# Reading a nanobody interface on ThiS

The surface this nanobody covers on ThiS, a bacterial sulfur carrier protein, is a patch of strands and loops where nonpolar and charged side chains lie close together. Nothing here is measured: structures and binding effects alike are computational predictions.

Target sequence: MARLSLTINGEAHSLELETPHVESLLVALDIPSQKGVAVAVDDRVVPRSQWASTPISNGQHIEIIRATQGG

Starting nanobody: EVQLQASGGGFVQPGGSLRLSCAASGYITEFLRIGWFRQAPGKEREFVSAISTLGGGGTYYADSVKGRFTISRDNSKNTVYLQMNSLRAEDTATYYCAPARLRGGEVTPLEGDYWGQGTQVTVSS

The predicted pose of the binder on its target:
């Protein structure tokens, strides 16, 4: 278990995660692993195929975006 | 490492228009945001505009350019555009594009070697 202090969508969070990776974060936030969800860590987009292998660390900025219809 | 190359600068009279292009050597969707920054001789680089590379994201403008500049993107061409209208002498600068970050309401360039040579915009009578 790791306690992480993160900024998620511009708001501060403190979370305990079994594994400090993007996938574990999404599970802890109850965000379904479905089409139309995008994640960025420190302004780099993390493809869904890399969520389980992408580490996260204290102080990082996470953006979780639901894709919407294009204009 | 993705590189971002700005182009489309030139000489224009006050009130004129130019359209800048920022072409990526890879996918612009690797980054959450791409921004335009400018630097006049002897001055600090300053933020101009930024756009999210993903749907559902937003656009961002410095107060000095709101209403005159429009940022857009074409992900299929890995290119971001800056349409500059109603140009003024104070818009004279070298314009660069880079990945951008938003922190506390401020947009700054992401750290790293993403910059190209920039493109010169000169607004003069």
């Amino acid at each position: 278990m790791a306690r992480l202090s993160l900024t998620i969508n511009g708001e501060a969070h403190s979370l305990e995660l079994e594994t400090p990776h993007v996938e574990s974060l999404l599970v802890a936030l109850d965000i379904p692993s479905q089409k139309g969800v995008a994640v960025a860590v420190d302004d780099r987009v993390v493809p869904r195929s890399q969520w389980a292998s992408t580490p996260i660390s204290n102080g990082q900025h996470i953006e979780i975006i639901r894709a919407t219809q294009g204009g | 490492e993705v590189q971002l190359q700005a182009s489309g600068g030139g000489f224009v009279q006050p009130g004129g228009s130019l359209r800048l292009s920022c072409a990526a050597s890879g996918y612009i969707t690797e980054f959450l945001r791409i921004g335009w920054f400018r630097q006049a001789p002897g001055k600090e680089r300053e933020f101009v505009s930024a756009i999210s590379t993903l749907g559902g994201g937003g656009t961002y403008y410095a107060d000095s350019v709101k209403g005159r500049f429009t940022i857009s993107r074409d992900n299929s061409k890995n290119t971001v555009y800056l349409q500059m209208n109603s140009l003024r002498a104070e818009d004279t600068a070298t314009y660069y594009c880079a990945p951008a970050r938003l922190r506390g309401g401020e947009v700054t360039p992401l750290e790293g070697d993403y910059w190209g040579q920039g493109t010169q915009v000169t607004v003069s009578s």

Numbering runs sequentially along each chain and follows no antibody scheme. All mutations are in the binder's three recognition loops, CDR1, CDR2 and CDR3. Each candidate is compared with the parent sequence, meaning the best design so far.

## 1. Leu54Phe

Leu54 in CDR2 grazes target Ala38, Val45 and Ile65. Imagine a binder differing only by Leu54Phe: how would its predicted affinity compare?

Predicted affinity is lower, so the parent stays. The ring rests against target Ala38 and Val45, but binder Glu30 loses its salt bridge to target Arg44. The extra bulk may disturb the fit nearby.

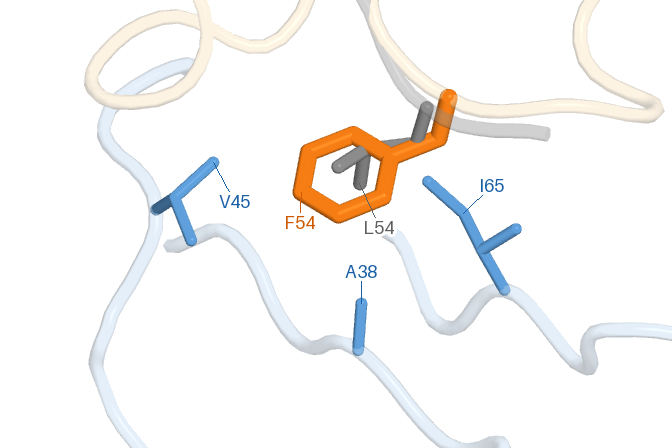
Leu54Phe beside target Ala38, Val45 and Ile65, with the old side chain gray, the new one orange and target residues blue. Each close-up shows one of several predicted models, with close polar atoms joined by dashes; the discussion ignores those that don't recur across predictions.

## 2. Thr29Trp and Glu30Ile

In CDR1, Thr29 brushes target Val45, while Glu30 forms a salt bridge with target Arg44 and a backbone hydrogen bond with Val45. How would binding shift with Thr29Trp and Glu30Ile?

It is predicted to weaken, and the parent stands. Ile30 keeps the backbone bond but cannot form the salt bridge, and Trp29 still only brushes the target. Either mutation could be responsible.

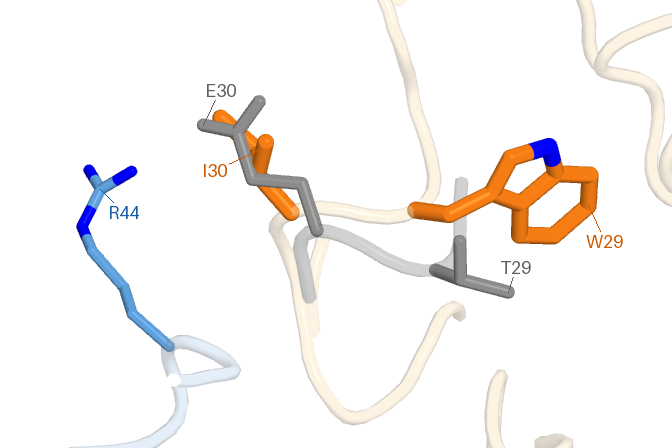
Thr29Trp and Glu30Ile, shown with target Arg44.

## 3. Leu32Lys

Leu32 in CDR1 nestles against target Ala40, Asp43 and Glu63, and its backbone hydrogen-bonds to that of Asp43. Would one expect Leu32Lys to bind less well?

Yes, it is predicted to bind much less well, and the mutation is dropped. No reliable bound arrangement emerges. Despite the nearby acids, this site probably needs a nonpolar side chain.

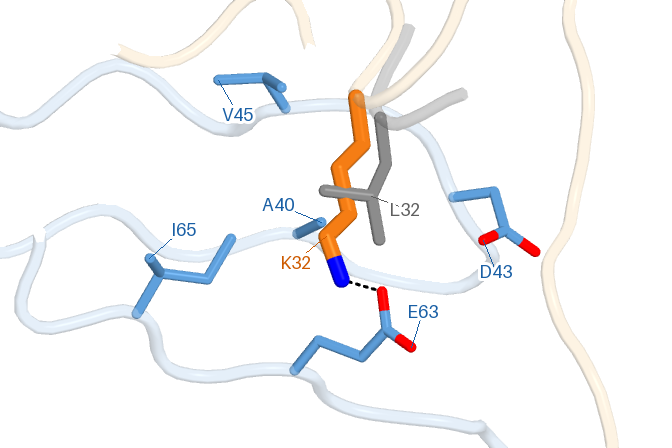
Leu32Lys with target Ala40, Asp43, Val45, Glu63 and Ile65.

## 4. Glu30Gly and Val107Trp

Glu30 engages target Arg44 and Val45, whereas Val107 in CDR3 has no lasting target contact. Do Glu30Gly and Val107Trp together favor binding or disfavor it?

They are predicted to disfavor it, so neither is kept. Gly30 retains only the backbone bond, and Trp107 finds no steady partner. Glycine may loosen CDR1, though the two effects cannot be separated.

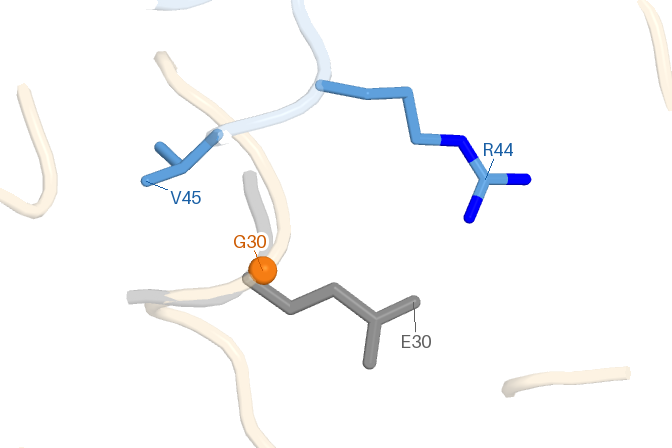
Glu30Gly with target Arg44 and Val45.

## 5. Arg33Lys and Leu102Pro

Arg33 in CDR1 forms salt bridges with target Asp43 and Glu63, and Leu102 in CDR3 skims Asp43. Are Arg33Lys and Leu102Pro predicted to weaken binding?

Yes, the predicted loss is severe, and both are discarded. The binder cannot be placed with confidence. Lysine keeps the charge but lacks arginine's reach and broad hydrogen-bonding group, while proline may distort CDR3; either could matter.

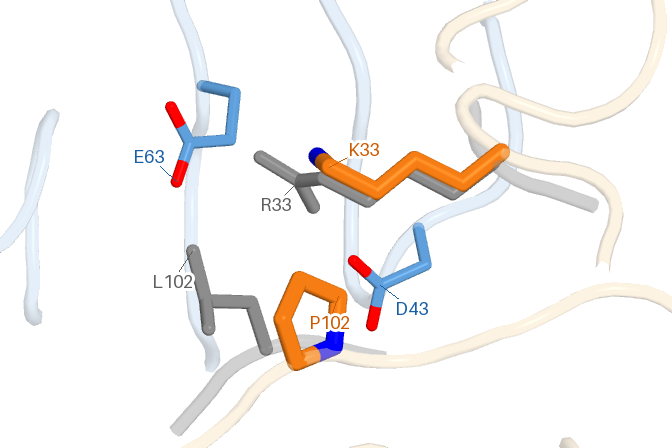
Arg33Lys and Leu102Pro with target Asp43 and Glu63.

## 6. Arg103Ser and Tyr114Trp

In CDR3, Arg103 forms a salt bridge with target Asp43 and lies against target His61, hydrogen-bonding to it. Tyr114 hydrogen-bonds to target Arg44. How would computed affinity compare with Arg103Ser and Tyr114Trp?

Predicted affinity is far lower, leaving the parent in place. The complex has no dependable geometry. Serine is short and uncharged, and tryptophan lacks tyrosine's hydroxyl, so polar links may be lost at both positions.

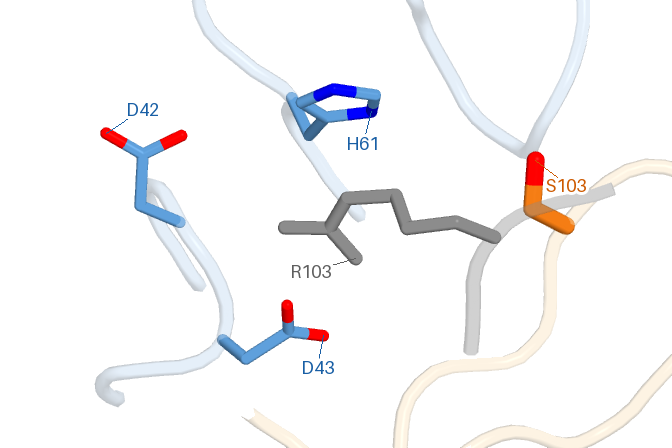
Arg103Ser with target Asp42, Asp43 and His61.

## 7. Ser52Leu

Ser52 in CDR2 makes no consistent contact with the target. How would binding shift with Ser52Leu?

It is predicted to strengthen, and this candidate becomes the parent sequence. Leu52 has no steady target contact in this model either, but binder Leu32 now reaches target Ile65. The benefit may be indirect, with the larger nonpolar side chain supporting the neighboring loop.

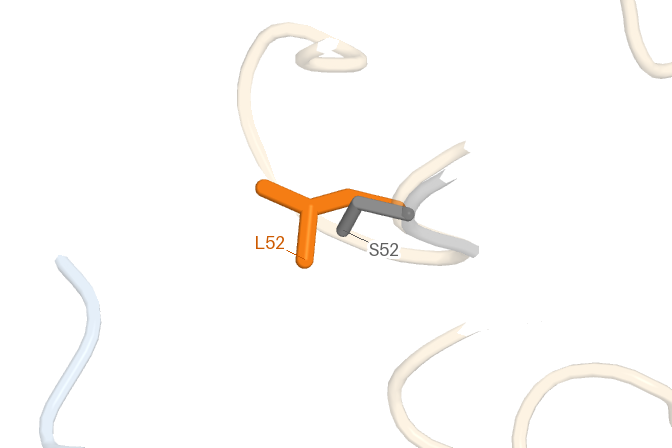
Ser52Leu, with no target residue near enough to draw.

## 8. Leu54Val

In the new parent, Leu54 rests on target Val45. Is the Leu54Val variant expected to bind less well?

No, it is predicted to bind better, and Val54 joins Leu52 in the parent. Valine fits against both target Ala38 and Val45, and binder Leu32 gains contact with Val45 too. A compact, branched side chain apparently lets this nonpolar patch sit closer than leucine or phenylalanine does.

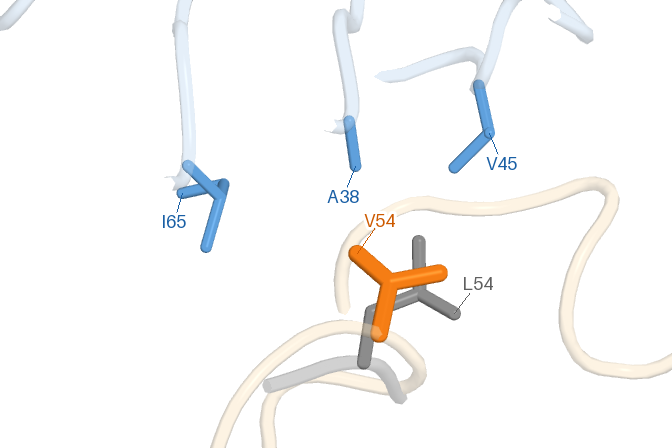
Leu54Val with target Ala38, Val45 and Ile65.

## 9. Leu32Arg

Leu32 now touches target Ala40, Asp43, Val45, Glu63 and Ile65. Does Leu32Arg favor binding or disfavor it?

The prediction strongly disfavors it, so leucine stays. Arg32 gains a salt bridge with target Glu63 but loses Val45. Binder Val54 also loses target Ala38 and Val45, and binder Glu30 its salt bridge. As with lysine, a long charged side chain seems ill suited to this snug site, even when it finds an acid.

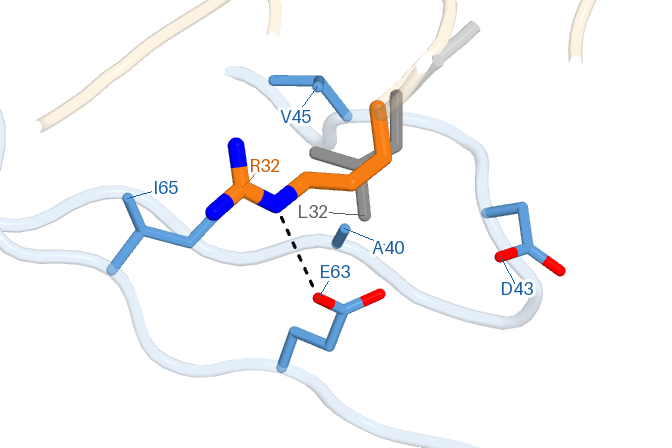
Leu32Arg with target Ala40, Asp43, Val45, Glu63 and Ile65.

## 10. Thr29Leu and Arg103Gly

Thr29 lightly touches target Val45, and Arg103 holds target Asp43 and His61. Are Thr29Leu and Arg103Gly expected to weaken binding?

Yes, the predicted loss is large, and the parent is unchanged. No trustworthy binding mode appears. Glycine cannot supply arginine's side-chain contacts, but this pair does not reveal which mutation does the damage.

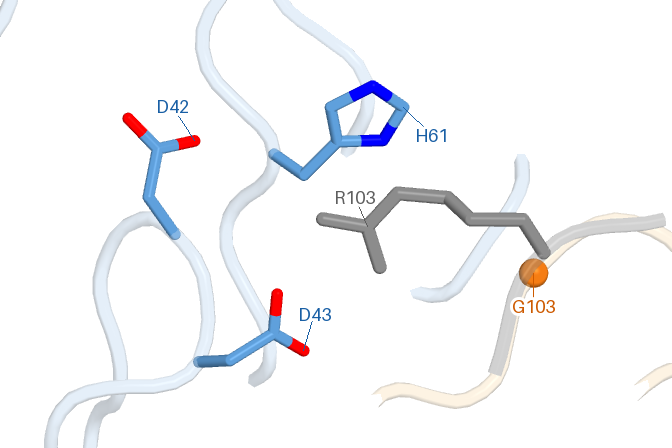
Arg103Gly laid onto the parent's pose, with target Asp42, Asp43 and His61.

## 11. Thr53Leu

Thr53 in CDR2 just reaches target Val45. If the binder differs only by Thr53Leu, how does its modelled affinity compare?

It is predicted to be much lower, so threonine remains. Leu53 has no stable target contact, and neighboring Val54 loses target Val45. Threonine may help shape the loop that presents Val54.

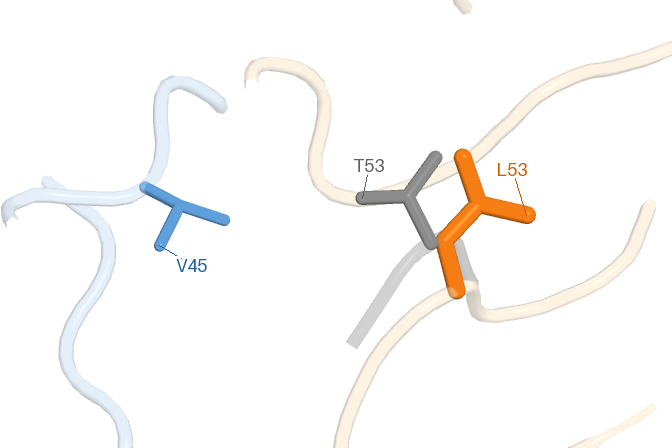
Thr53Leu with target Val45.

## 12. Arg101His

Arg101 in CDR3 makes glancing contact with target Asp43. How would binding shift with Arg101His?

It is expected to weaken, and the mutation is set aside. His101 settles against target Asp43, but binder Arg103 loses its hydrogen bond to target His61. Having less positive charge near the acid may also contribute.

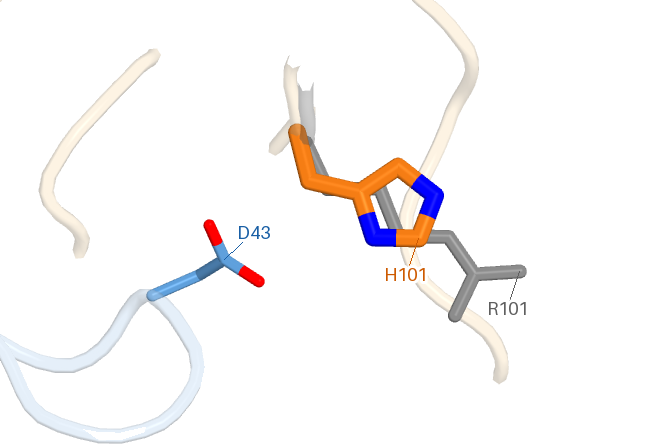
Arg101His with target Asp43.

## 13. Leu102Tyr

Leu102 only skims target Asp43. Would one expect Leu102Tyr to bind less well?

No, comparable binding is expected, and the parent is retained. Tyr102 has no persistent target contact, suggesting a peripheral position with room for a ring. The bond from binder Arg103 to target His61 disappears here too, so its loss alone probably does not explain the Arg101His result.

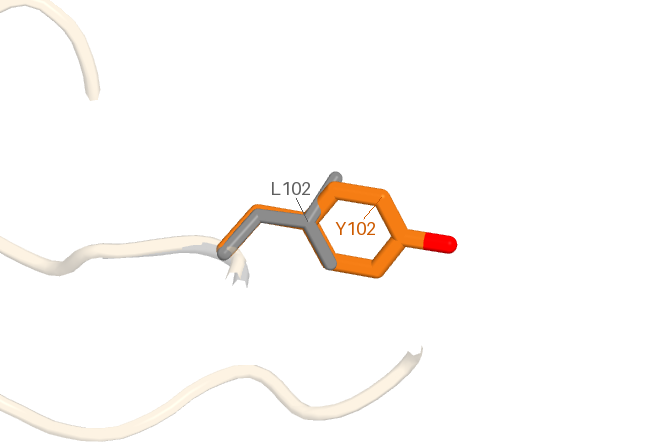
Leu102Tyr, with no target residue close enough to show.

## 14. Thr29Leu

Thr29 has only its faint contact with target Val45. Does Thr29Leu alone favor binding or disfavor it?

It is predicted to disfavor binding sharply and is not kept. The model finds no convincing placement. So slight a contact does not explain this, although CDR1's shape may depend on the position. This mutation could account for candidate 10 without any contribution from Arg103Gly.

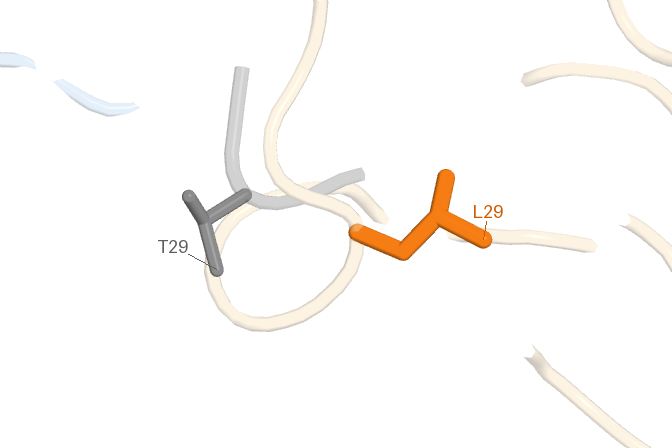
Thr29Leu laid onto the parent's pose, with no target residue near enough to draw.

## 15. Leu32Phe

Leu32 sits among target Ala40, Asp43, Val45, Glu63 and Ile65. Does Leu32Phe weaken predicted binding?

Yes, according to the prediction, so Leu32 stays. Phe32 keeps the same partners and the backbone bond, so the contacts do not explain the decline. A flat ring may fit less comfortably than leucine, though it costs less than either charged replacement.

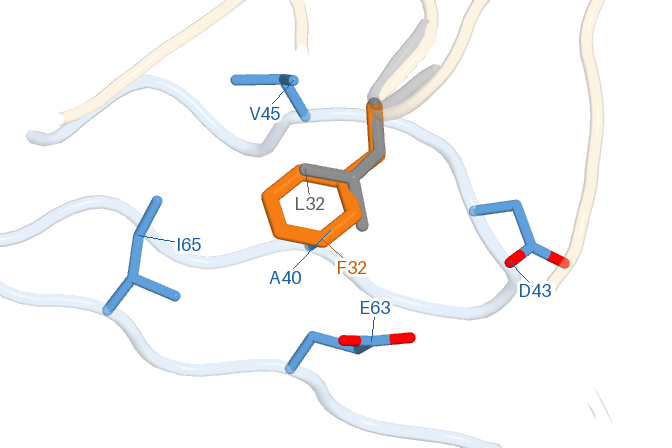
Leu32Phe with target Ala40, Asp43, Val45, Glu63 and Ile65.

## 16. Arg33Leu

In this parent, Arg33 forms a salt bridge with target Glu63. Imagine Arg33Leu as the only difference: how would computed affinity compare?

Predicted affinity is far lower, and arginine is kept. Leu33 makes no lasting target contact. Binder Arg101 gains a salt bridge with target Asp43, while binder Arg103 loses its hydrogen bond to target His61. The new charge pair apparently cannot replace the one with Glu63.

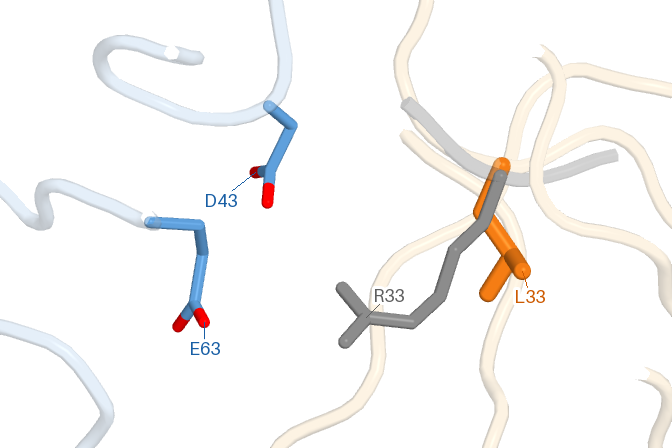
Arg33Leu with target Asp43 and Glu63.

## 17. Glu30Gly and Val54Phe

Glu30 leans on target Arg44, forms a salt bridge with it and bonds to target Val45's backbone. Val54 contacts target Ala38 and Val45. How would binding shift with Glu30Gly and Val54Phe?

It is predicted to weaken greatly, so the parent stands. Gly30 keeps only the backbone bond. Phe54 leaves Val45 and spreads over target Gly36, Val37, Ala38, Ile65, Arg66 and Ala67, while binder Leu32 no longer nestles against target Asp43. The ring's wider footprint may come at the expense of the central fit, though glycine could share the blame.

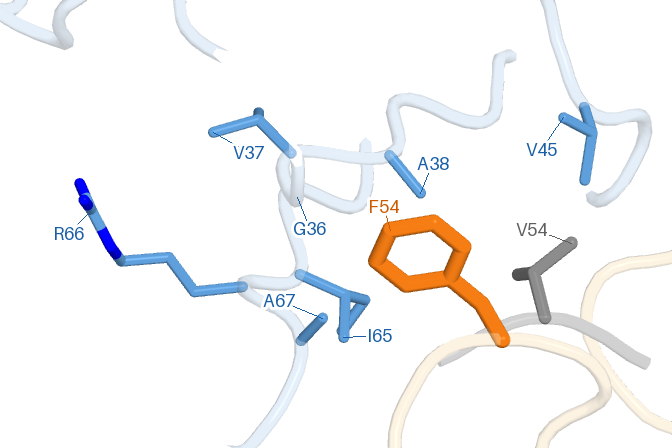
Val54Phe with target Gly36, Val37, Ala38, Val45, Ile65, Arg66 and Ala67.

## 18. Thr29Asn and Glu30Thr

Thr29 brushes target Val45, and Glu30 engages both target Arg44 and the Val45 backbone. Is a variant with Thr29Asn and Glu30Thr expected to bind less well?

No, it is predicted to bind better, and both mutations enter the parent sequence. Asn29 still only brushes Val45, and Thr30 keeps the backbone bond without the salt bridge, which is therefore dispensable in this setting. The contacts do not explain the gain. Small polar residues may suit the loop's shape, but neither mutation can be credited alone.

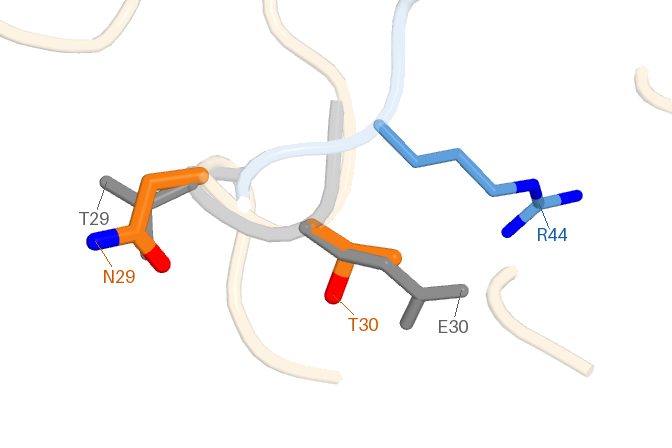
Thr29Asn and Glu30Thr with target Arg44.

## 19. Phe31Leu

Phe31 in CDR1 lies against target Arg44. Does Phe31Leu favor binding or disfavor it?

It is predicted to disfavor it, and the parent is kept. Leu31 only grazes target Asp43 and Val45. Binder Leu32 loses target Ile65, and binder Tyr114 loses its hydrogen bond to Arg44. The aromatic face probably supports that arginine in a way leucine cannot.

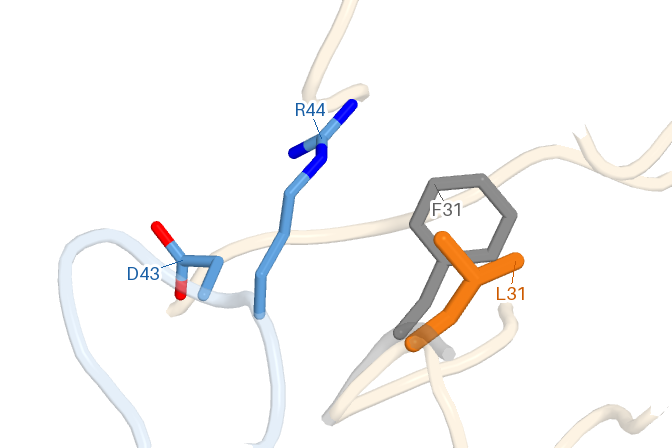
Phe31Leu with target Asp43 and Arg44.

## What ThiS wants from a binder

The best design is candidate 18, carrying Thr29Asn, Glu30Thr, Ser52Leu and Leu54Val. It is predicted to bind far better than the starting nanobody, with a confidently modelled interface.

Final sequence: EVQLQASGGGFVQPGGSLRLSCAASGYINTFLRIGWFRQAPGKEREFVSAILTVGGGGTYYADSVKGRFTISRDNSKNTVYLQMNSLRAEDTATYYCAPARLRGGEVTPLEGDYWGQGTQVTVSS

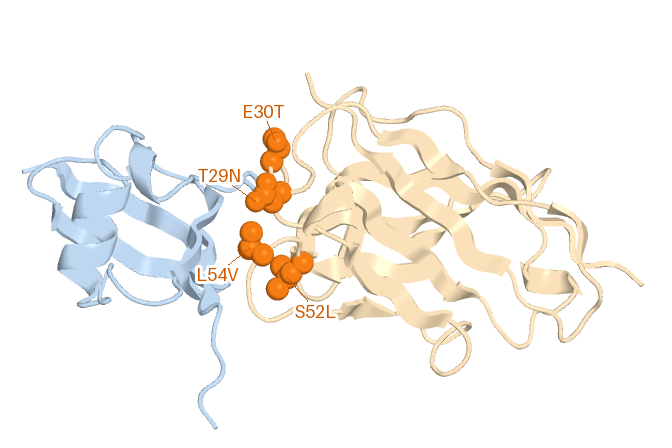
The final complex, with the target pale blue, the binder pale orange and side chains that differ from the start as orange spheres.

The predictions favor a closely fitted nonpolar center. Binder Leu32 covers target Ala40, Val45 and Ile65, and compact Val54 meets target Ala38 and Val45. In the final model, binder Leu52 also touches target Ile65. Backbone hydrogen bonds join binder Thr30, Leu32 and Gly56 to target Val45, Asp43 and Ala67, respectively.

Around this center, they favor arginine at binder position 33, facing target Glu63, and an aromatic ring at 31, against target Arg44. Small polar residues suit 29 and 30 as a pair, and Thr53 and Arg101 are best retained. Binder Arg103 holds target Asp43 and His61, Leu110 rests on Asp43, and Tyr114 bonds to Arg44, although no candidate isolates their contributions.

The predictions argue against positive charge or a ring at binder position 32, phenylalanine at 54, and leucine at 29, 31, 33 or 53. An added salt bridge or a wider footprint appears to be a poor trade when it disturbs the central fit.